# A nanobody against a bacterial DUF1330 domain-containing protein

Target sequence: MRIAMSESATLVVTGTPNPNEMESIQGYLQGVMPLLLGAGGKLVKRLKVENVLHGTPSGMAMVMDFDSVEAITTMFASEQYTALIPMRDKGFSAMNILVTRNM

Starting nanobody, numbered sequentially: EVQLVESGGGLVQPGRSLTLSCAASGFLDDDYFMGWYRQAPGKQRELVAAISDVTEGYADSVKGRFTISRDNAKNSIYLQMNSLRPEDTALYYCARFYFSINGEFYTVWGQGTQVTVSS

A model of the two together, with the target as the first chain:
Amino acid sequence: MRIAMSESATLVVTGTPNPNEMESIQGYLQGVMPLLLGAGGKLVKRLKVENVLHGTPSGMAMVMDFDSVEAITTMFASEQYTALIPMRDKGFSAMNILVTRNM
Amino acid sequence: EVQLVESGGGLVQPGRSLTLSCAASGFLDDDYFMGWYRQAPGKQRELVAAISDVTEGYADSVKGRFTISRDNAKNSIYLQMNSLRPEDTALYYCARFYFSINGEFYTVWGQGTQVTVSS
Repeated sequence: MRIAMSESATLVVTGTPNPNEMESIQGYLQGVMPLLLGAGGKLVKRLKVENVLHGTPSGMAMVMDFDSVEAITTMFASEQYTALIPMRDKGFSAMNILVTRNM
Repeated sequence: EVQLVESGGGLVQPGRSLTLSCAASGFLDDDYFMGWYRQAPGKQRELVAAISDVTEGYADSVKGRFTISRDNAKNSIYLQMNSLRPEDTALYYCARFYFSINGEFYTVWGQGTQVTVSS
């Protein structure tokens, strides 16, 4: 008998903070982190980009593991997260929010 | 350095309520958040709830039953636990999370308070 199991997922975020908007950066991080933790996220790494050797510029990255893709997508679709988008867009000039799985 | 002291744990019957408290020393700015984790015997430590000035987050297993709150004047957070179940039995830890100036994410833990829900 085969048991159906949720596949784990990894959230990968890259972003370019706007150093002139520190209040919005801090407000976004304070807002989003409890939501990510509540969705079951476990922080793997948080990284500062030292150099971009090729590709689109980015200033920071974060990697979090989750029990499922749905845990991530449900949180990012929530009203609580949607309320943070103005601070996100003011605080970061660019951001990629990637839901990934192991290959 | 932040120190965290939990209280309010105990032995209760299923369906009853408890309130956990965590007092923190050294609350010095607004760019951190706090929360409650729990660890049952033989299991990994799991998040219960987290709170900042902006948002609250809850594990699915406790939504609708547990409420996290803050009292900034007392540098304290609380966990109101209603409709307790035997599977809520665990050592409950208060935690403080902050970002260092280098962008690293740090957690400070309390020593924990035991909650036992016996049927």

Every structure and binding outcome described here is computed rather than measured.

## Aspartate 30 to serine, phenylalanine 33 to methionine, glycine 57 to methionine

The starting nanobody is the first reference. In CDR1, Asp30 makes a backbone hydrogen bond to target Gln30, and Phe33 covers target Met33, Pro34 and Leu37. In CDR2, Gly57 grazes target Pro34 and Gly38.

The mutated sequence is predicted to bind far more loosely. No reliable pose emerges, though losing the ring over a nonpolar patch may contribute.

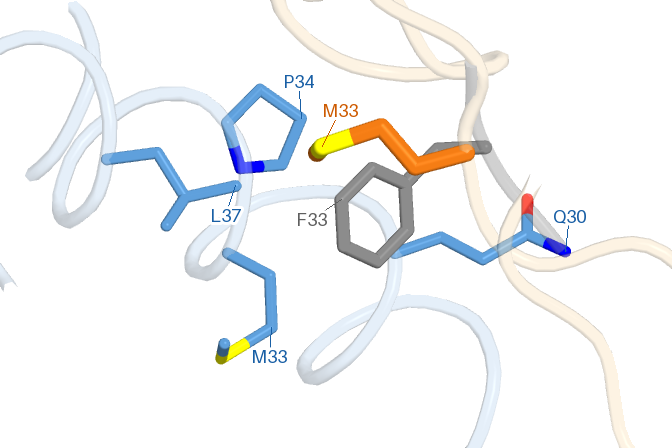
Phenylalanine 33 (gray) to methionine (orange), overlaid on the reference pose beside target Met33, Pro34 and Leu37 (blue). The close-ups each come from a single predicted structure, whose polar contacts are dashed; only those that persist from model to model count as bonds in the text.

## Tyrosine 32 to lysine, threonine 55 to isoleucine, phenylalanine 105 to tyrosine

Binder Tyr32 brushes target Gln30, while Thr55 hydrogen-bonds to the target's Gly31 backbone and contacts its Leu35. In CDR3, Phe105 rests against target Met33 and Leu43.

Together, the mutations appear to strongly disfavor predicted binding. The pose is uncertain, but isoleucine lacks threonine's hydrogen-bonding hydroxyl, a plausible cost.

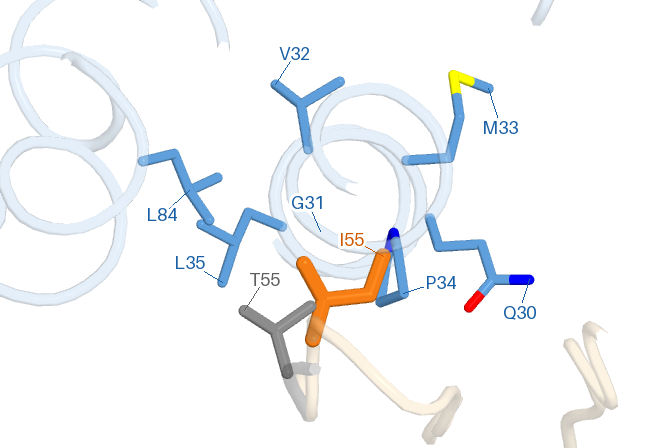
Threonine 55 to isoleucine, overlaid on the reference pose near target Gly31 and Leu35.

## Glycine 57 to valine, phenylalanine 105 to leucine

Binder Gly57 skims a target helix, and Phe105 meets target Met33 and Leu43.

Binding is expected to fall sharply. Without a dependable pose, added bulk at one site cannot be distinguished from a lost ring at the other.

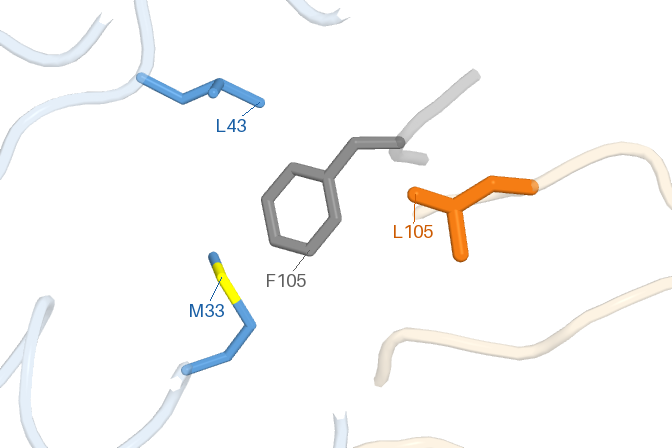
Phenylalanine 105 to leucine, overlaid on the reference pose near target Met33 and Leu43.

## Aspartate 31 to phenylalanine, valine 54 to methionine, glycine 57 to phenylalanine

Binder Asp31 lightly touches target Gln26 and Gln30, Val54 lies against target Gly31, and Gly57 borders target Pro34.

These mutations seem unfavorable to modelled binding. The nanobody cannot be placed reliably; three larger side chains may crowd the helix.

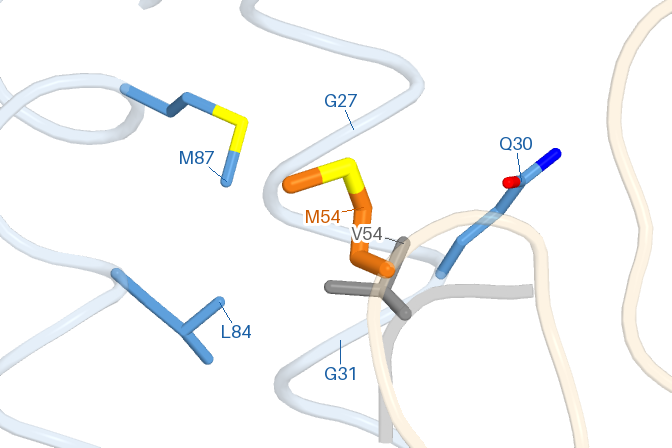
Valine 54 to methionine, near target Gly27, Gln30 and Gly31.

## Phenylalanine 33 to valine, glutamate 56 to threonine, serine 100 to glycine

Binder Phe33 spans target Met33, Pro34 and Leu37. Glu56 grazes target Pro34, Leu35 and Gln80, and the binder's Ser100 has no steady partner.

This sequence is predicted to bind more tightly and becomes the reference. Val33 retains only target Pro34, Thr56 keeps the same light contacts, and Gly100 brushes target Arg46. Binder Ala50 and Phe97 now meet target Leu37, and Asp31 hydrogen-bonds to target Gln30, which may outweigh the missing ring.

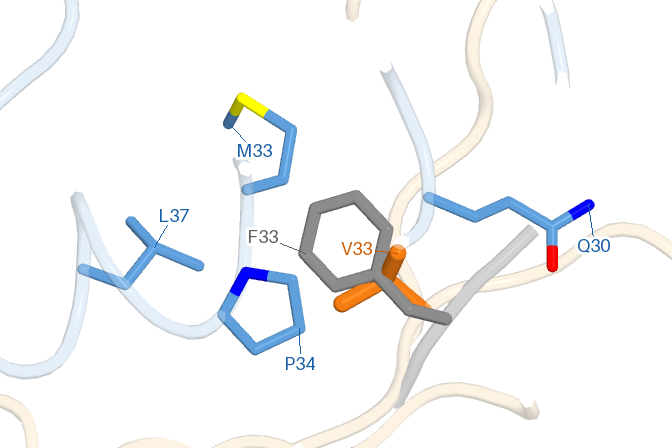
Phenylalanine 33 to valine, beside target Met33, Pro34 and Leu37.

## Alanine 50 to isoleucine, isoleucine 51 to valine, glycine 57 to histidine

In CDR2, Ala50 sits against target Pro34 and Leu37, while binder Ile51 and Gly57 just reach that proline.

Jointly, the mutations appear to weaken predicted binding greatly. Ile50 keeps both partners, Val51 disengages, and His57 meets target Gly38. However, the binder's framework Leu47 leaves target Leu37, Phe99 leaves target Arg46, and Asp31 loses its hydrogen bond. The added bulk may unseat them.

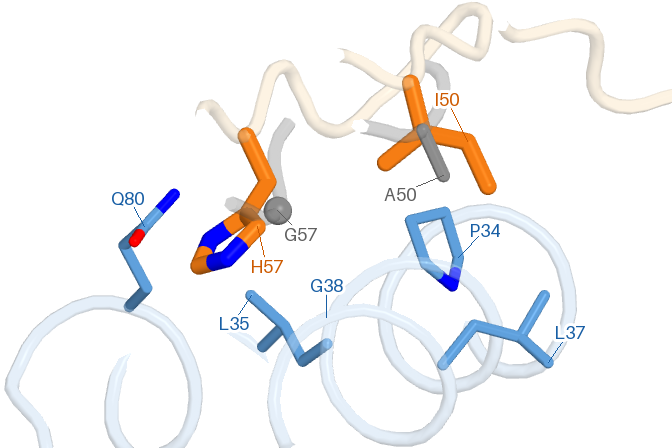
Alanine 50 to isoleucine and glycine 57 to histidine, near target Pro34, Leu37 and Gly38.

## Aspartate 29 to leucine, valine 33 to phenylalanine, valine 54 to glycine

Binder Asp29 makes no lasting contact, Val33 touches target Pro34, and Val54 covers target Gln30 and Gly31.

Expected binding drops steeply, with no trustworthy pose. Removing the Val54 side chain is one possible cause.

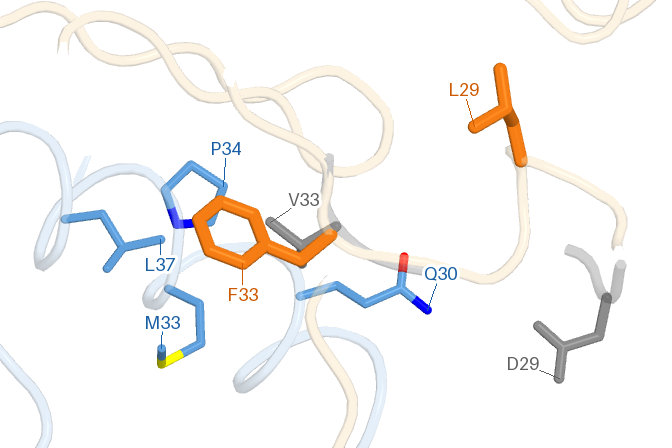
Valine 33 to phenylalanine and aspartate 29 to leucine, overlaid on the reference pose with target Gln30 and Pro34.

## Glycine 57 to proline, asparagine 102 to serine

Binder Gly57 skims target Pro34 and Gly38; Asn102 in CDR3 has no regular partner.

The pair seems unfavorable to computed binding. Pro57 presses against target Pro34, Leu35 and Gly38, and Ser102 grazes target Lys48. Binder Leu47 and Ala50 lose their helix contacts, suggesting that the new packing displaces the old.

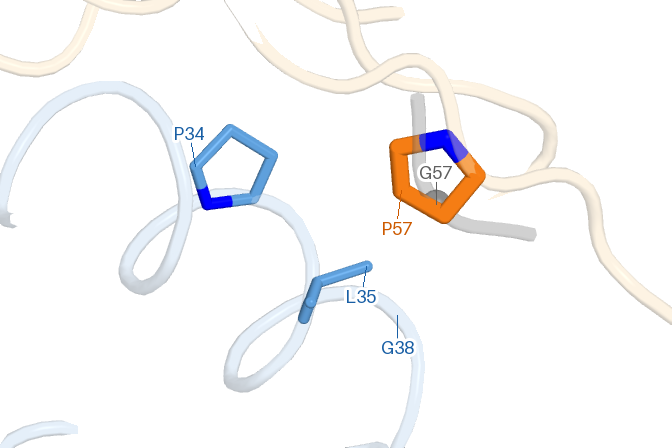
Glycine 57 to proline, beside target Pro34, Leu35 and Gly38.

## Valine 33 to tryptophan, valine 54 to phenylalanine, phenylalanine 99 to isoleucine

The binder's two valines contact target Gln30, Gly31 and Pro34 between them, and Phe99 meets Arg46 on a target strand.

This design is predicted to bind much more loosely. Ile99 retains target Arg46, but the pose shifts and neither Trp33 nor Phe54 holds a contact. The rings may be too large to fit together.

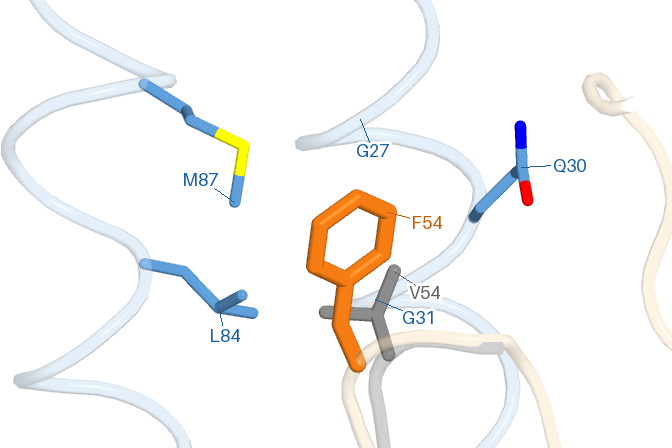
Valine 54 to phenylalanine, with target Gly27, Gln30 and Gly31.

## Asparagine 102 to glycine, phenylalanine 105 to tyrosine

Binder Asn102 lacks a stable contact, while Phe105 touches target Met33 and Leu43.

Together, these mutations appear to favor predicted binding, and both enter the reference. Gly102 brushes target Leu47 and Lys48, and Tyr105 keeps target Leu43. Binder Gly100 gains a backbone hydrogen bond to target Arg46, and Ile101 reaches target Met22 and Ile25. Glycine's flexibility may help CDR3 settle, although neither mutation is tested alone.

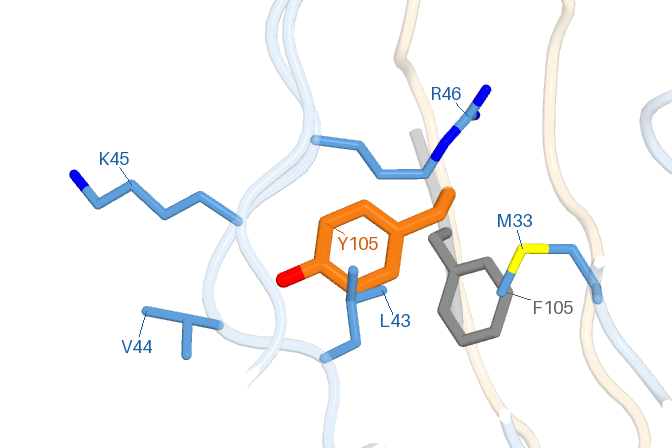
Phenylalanine 105 to tyrosine, near target Met33, Leu43 and Arg46.

## Tyrosine 32 to glutamine, glycine 57 to isoleucine, glutamate 104 to glycine

Binder Tyr32 and Gly57 touch the helix lightly, and Glu104 makes a backbone hydrogen bond to target Arg46.

Binding is expected to fall substantially. Gln32 and Gly104 preserve the old contacts. Ile57 meets target Pro34 as binder Ala50 loses target Pro34 and Leu37, again suggesting that a side chain at 57 acts as a wedge.

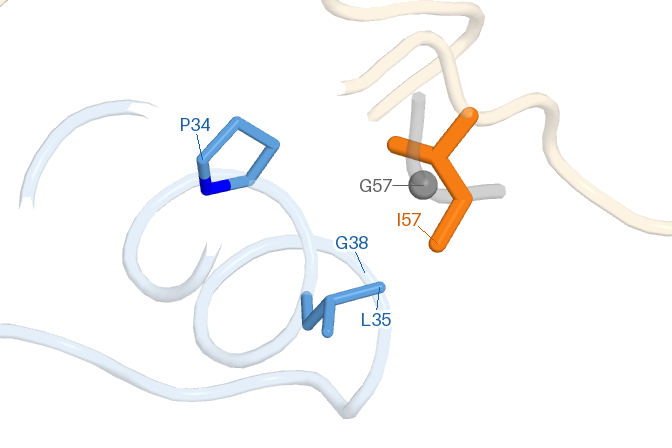
Glycine 57 to isoleucine, beside target Pro34, Leu35 and Gly38.

## Serine 52 to lysine, threonine 55 to leucine

In CDR2, Ser52 and Thr55 hydrogen-bond to the target backbone at Gln30 and Gly31, respectively.

The pair seems highly unfavorable to modelled binding, and no clear pose results. Both replacements are larger and lack a hydroxyl, which probably suits this close approach poorly.

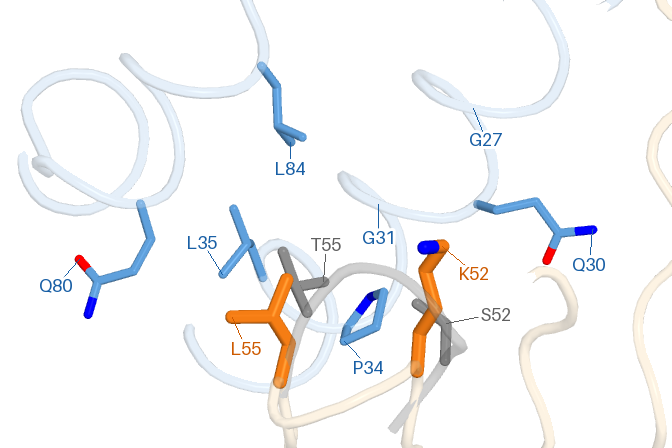
Threonine 55 to leucine and serine 52 to lysine, near target Gln30, Gly31 and Leu35.

## Serine 52 to phenylalanine, isoleucine 101 to methionine

Binder Ser52 bonds to target Gln30, and Ile101 rests on target Met22, Ile25 and Gln26.

The resulting sequence is predicted to bind far more weakly. Its placement is unresolved, but a ring may not fit the space that serine occupies.

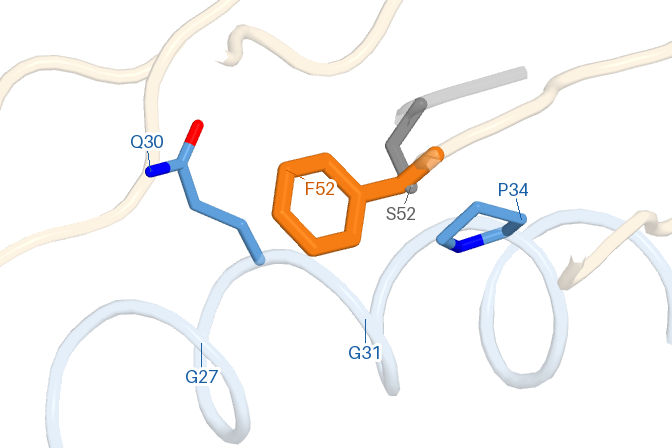
Serine 52 to phenylalanine, near target Gln30, Gly31 and Pro34.

## Isoleucine 51 to valine, serine 52 to leucine, phenylalanine 99 to tyrosine

Binder Ile51 grazes target Pro34, Ser52 bonds to the helix backbone, and Phe99 contacts target Met33 and Arg46.

Combined, the mutations appear to strongly disfavor computed binding. No firm pose explains this, although replacing Ser52 is again a suspect.

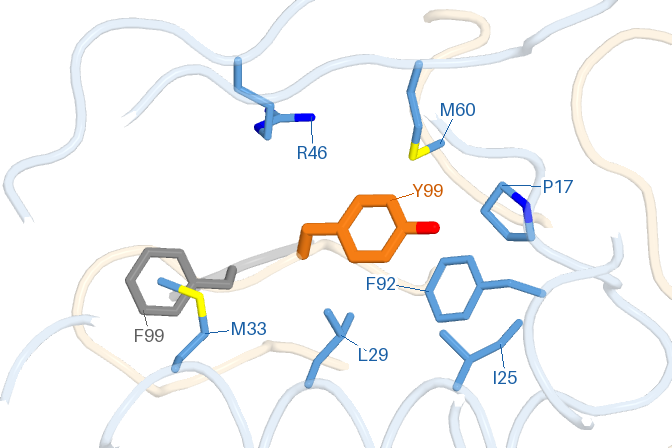
Phenylalanine 99 to tyrosine, near target Leu29, Met33 and Arg46.

## Threonine 55 to tryptophan, alanine 59 to threonine, phenylalanine 99 to glutamine

Binder Thr55 bonds to target Gly31, Ala59 brushes target Gly38, and Phe99 lies against target Met33 and Arg46.

Expected binding falls markedly, leaving the pose uncertain. Losing both a hydroxyl and an aromatic surface is a likely explanation.

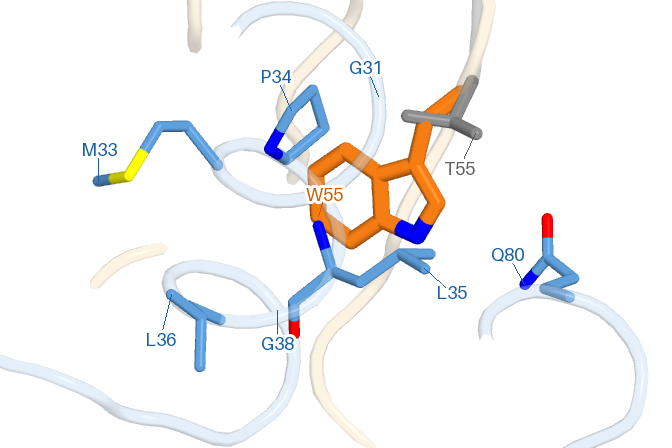
Threonine 55 to tryptophan, overlaid on the reference pose near target Gly31, Leu35 and Gln80.

## Alanine 50 to methionine, valine 54 to tyrosine, tyrosine 105 to isoleucine

Binder Ala50 touches target Pro34 and Leu37, Val54 covers target Gln30 and Gly31, and Tyr105 meets target Leu43.

The set seems very unfavorable to predicted binding. Met50 adds target Met33, Tyr54 adds target Gly27 and Met87, and Ile105 moves to target Arg46. Yet binder Val33, Phe97 and Phe99 each lose a former partner, so the larger residues may distort the overall fit.

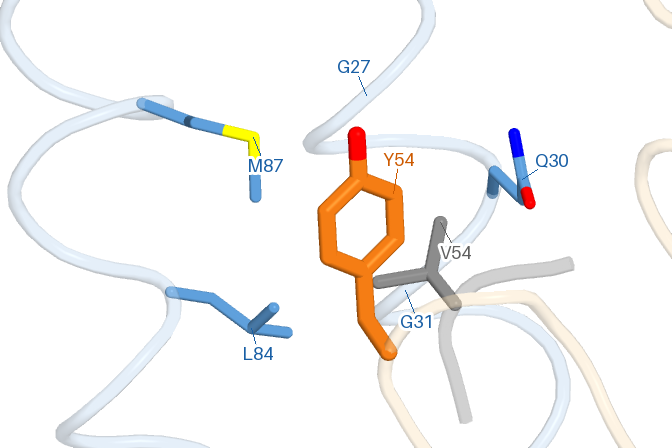
Valine 54 to tyrosine, with target Gly27, Gln30, Gly31 and Met87.

## Aspartate 31 to asparagine, valine 33 to phenylalanine, tyrosine 105 to leucine

Binder Asp31 hydrogen-bonds to target Gln26 and Gln30, Val33 contacts target Pro34, and Tyr105 rests on target Leu43.

This sequence is predicted to bind more tightly and becomes the reference. Asn31 keeps the bond to target Gln26, Phe33 covers target Gln30, Met33, Pro34 and Leu37, and Leu105 meets target Arg46. Binder Ser52 loses its hydrogen bond, but Thr55 reaches target Gln80 and Leu84, and Thr56 gains a backbone bond to that glutamine. Broader packing may explain the gain, though Phe33 and Leu105 also occur in poorer designs.

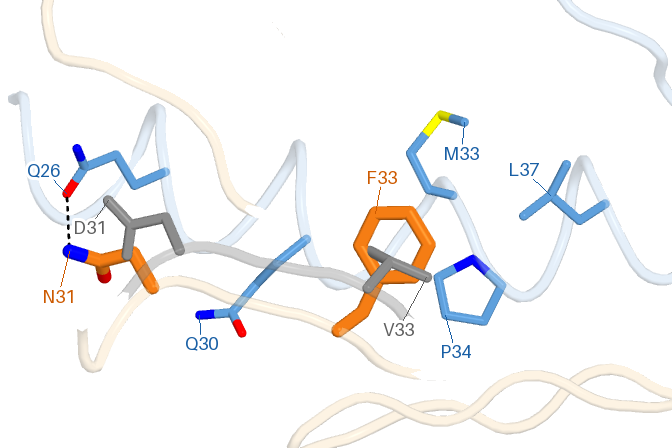
Valine 33 to phenylalanine and aspartate 31 to asparagine, with target Gln26, Gln30, Met33 and Leu37.

## Aspartate 30 to glycine, asparagine 31 to aspartate, phenylalanine 99 to tyrosine

Binder Asp30 grazes target Gln30, Asn31 bonds to target Gln26, and Phe99 nestles among target Leu29, Gln30, Met33 and Arg46.

Together, the mutations appear to reduce modelled binding greatly. Gly30 disengages, while Asp31 and Tyr99 hydrogen-bond to the target backbone at Gly27 and Leu29, respectively. Tyr99 loses target Gln30 and Met33; its new bond may not repay that loss and the cost of stripping water from a hydroxyl.

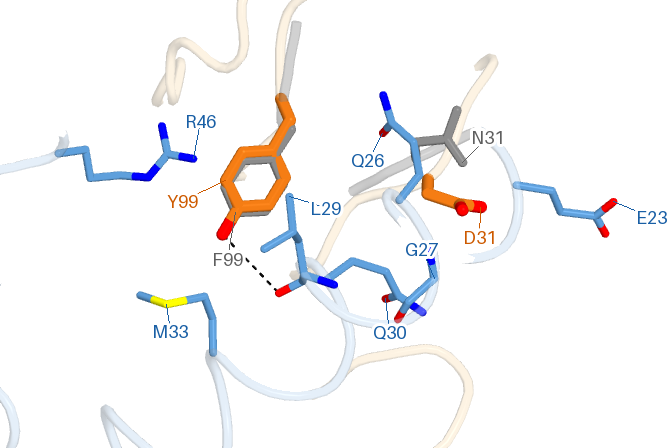
Phenylalanine 99 to tyrosine and asparagine 31 to aspartate, with target Gln26, Gly27, Leu29 and Arg46.

## Tyrosine 32 to phenylalanine, serine 52 to threonine, glycine 103 to aspartate

Binder Tyr32 and Gly103 make backbone hydrogen bonds to target Gln30 and Arg46, respectively. Ser52 in CDR2 now only skims the helix.

Binding is expected to fall sharply, and no convincing pose remains. Aspartate may disturb a loop shape that glycine permits, or threonine may crowd the helix.

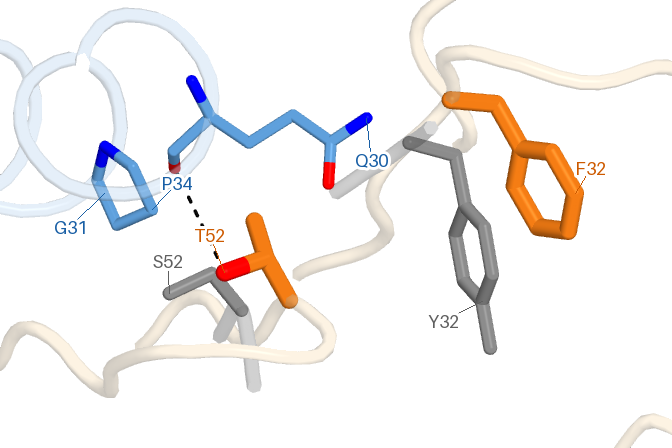
Serine 52 to threonine and tyrosine 32 to phenylalanine, near target Gln30, Gly31 and Pro34.

## What the target wants from a binder

The best design is: EVQLVESGGGLVQPGRSLTLSCAASGFLDDNYFMGWYRQAPGKQRELVAAISDVTTGYADSVKGRFTISRDNAKNSIYLQMNSLRPEDTALYYCARFYFGIGGELYTVWGQGTQVTVSS

It differs from the start at Asn31, Thr56, Gly100, Gly102 and Leu105, and is predicted to bind far better, with a confidently modelled interface.

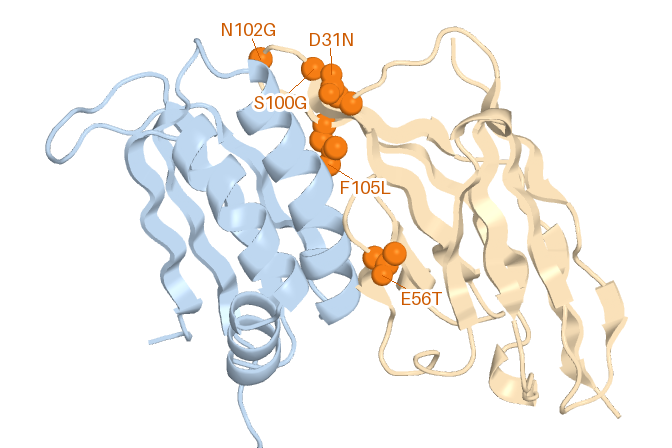
The final complex, with the target pale blue, the binder pale orange and side chains that differ from the start as orange spheres.

The predictions favor nonpolar cover for the target's Leu29, Met33, Pro34 and Leu37, supplied by binder Phe33, Leu47, Ala50 and Phe99. Valine can also serve at 33, and leucine or tyrosine at 105, depending on accompanying mutations. They also favor hydrogen bonds from an amide at 31, a small hydroxyl-bearing residue at 55, and backbone contacts at 32, 56 and 103, with a glycine-rich CDR3 beside target Arg46.

They argue against bulk in CDR2, where new contacts often displace existing ones. Every design replacing binder Ala50, Ser52, Val54, Thr55 or Gly57 has weaker predicted binding, as does every design replacing Phe99. Because the mutations come in groups, these preferences remain inferences.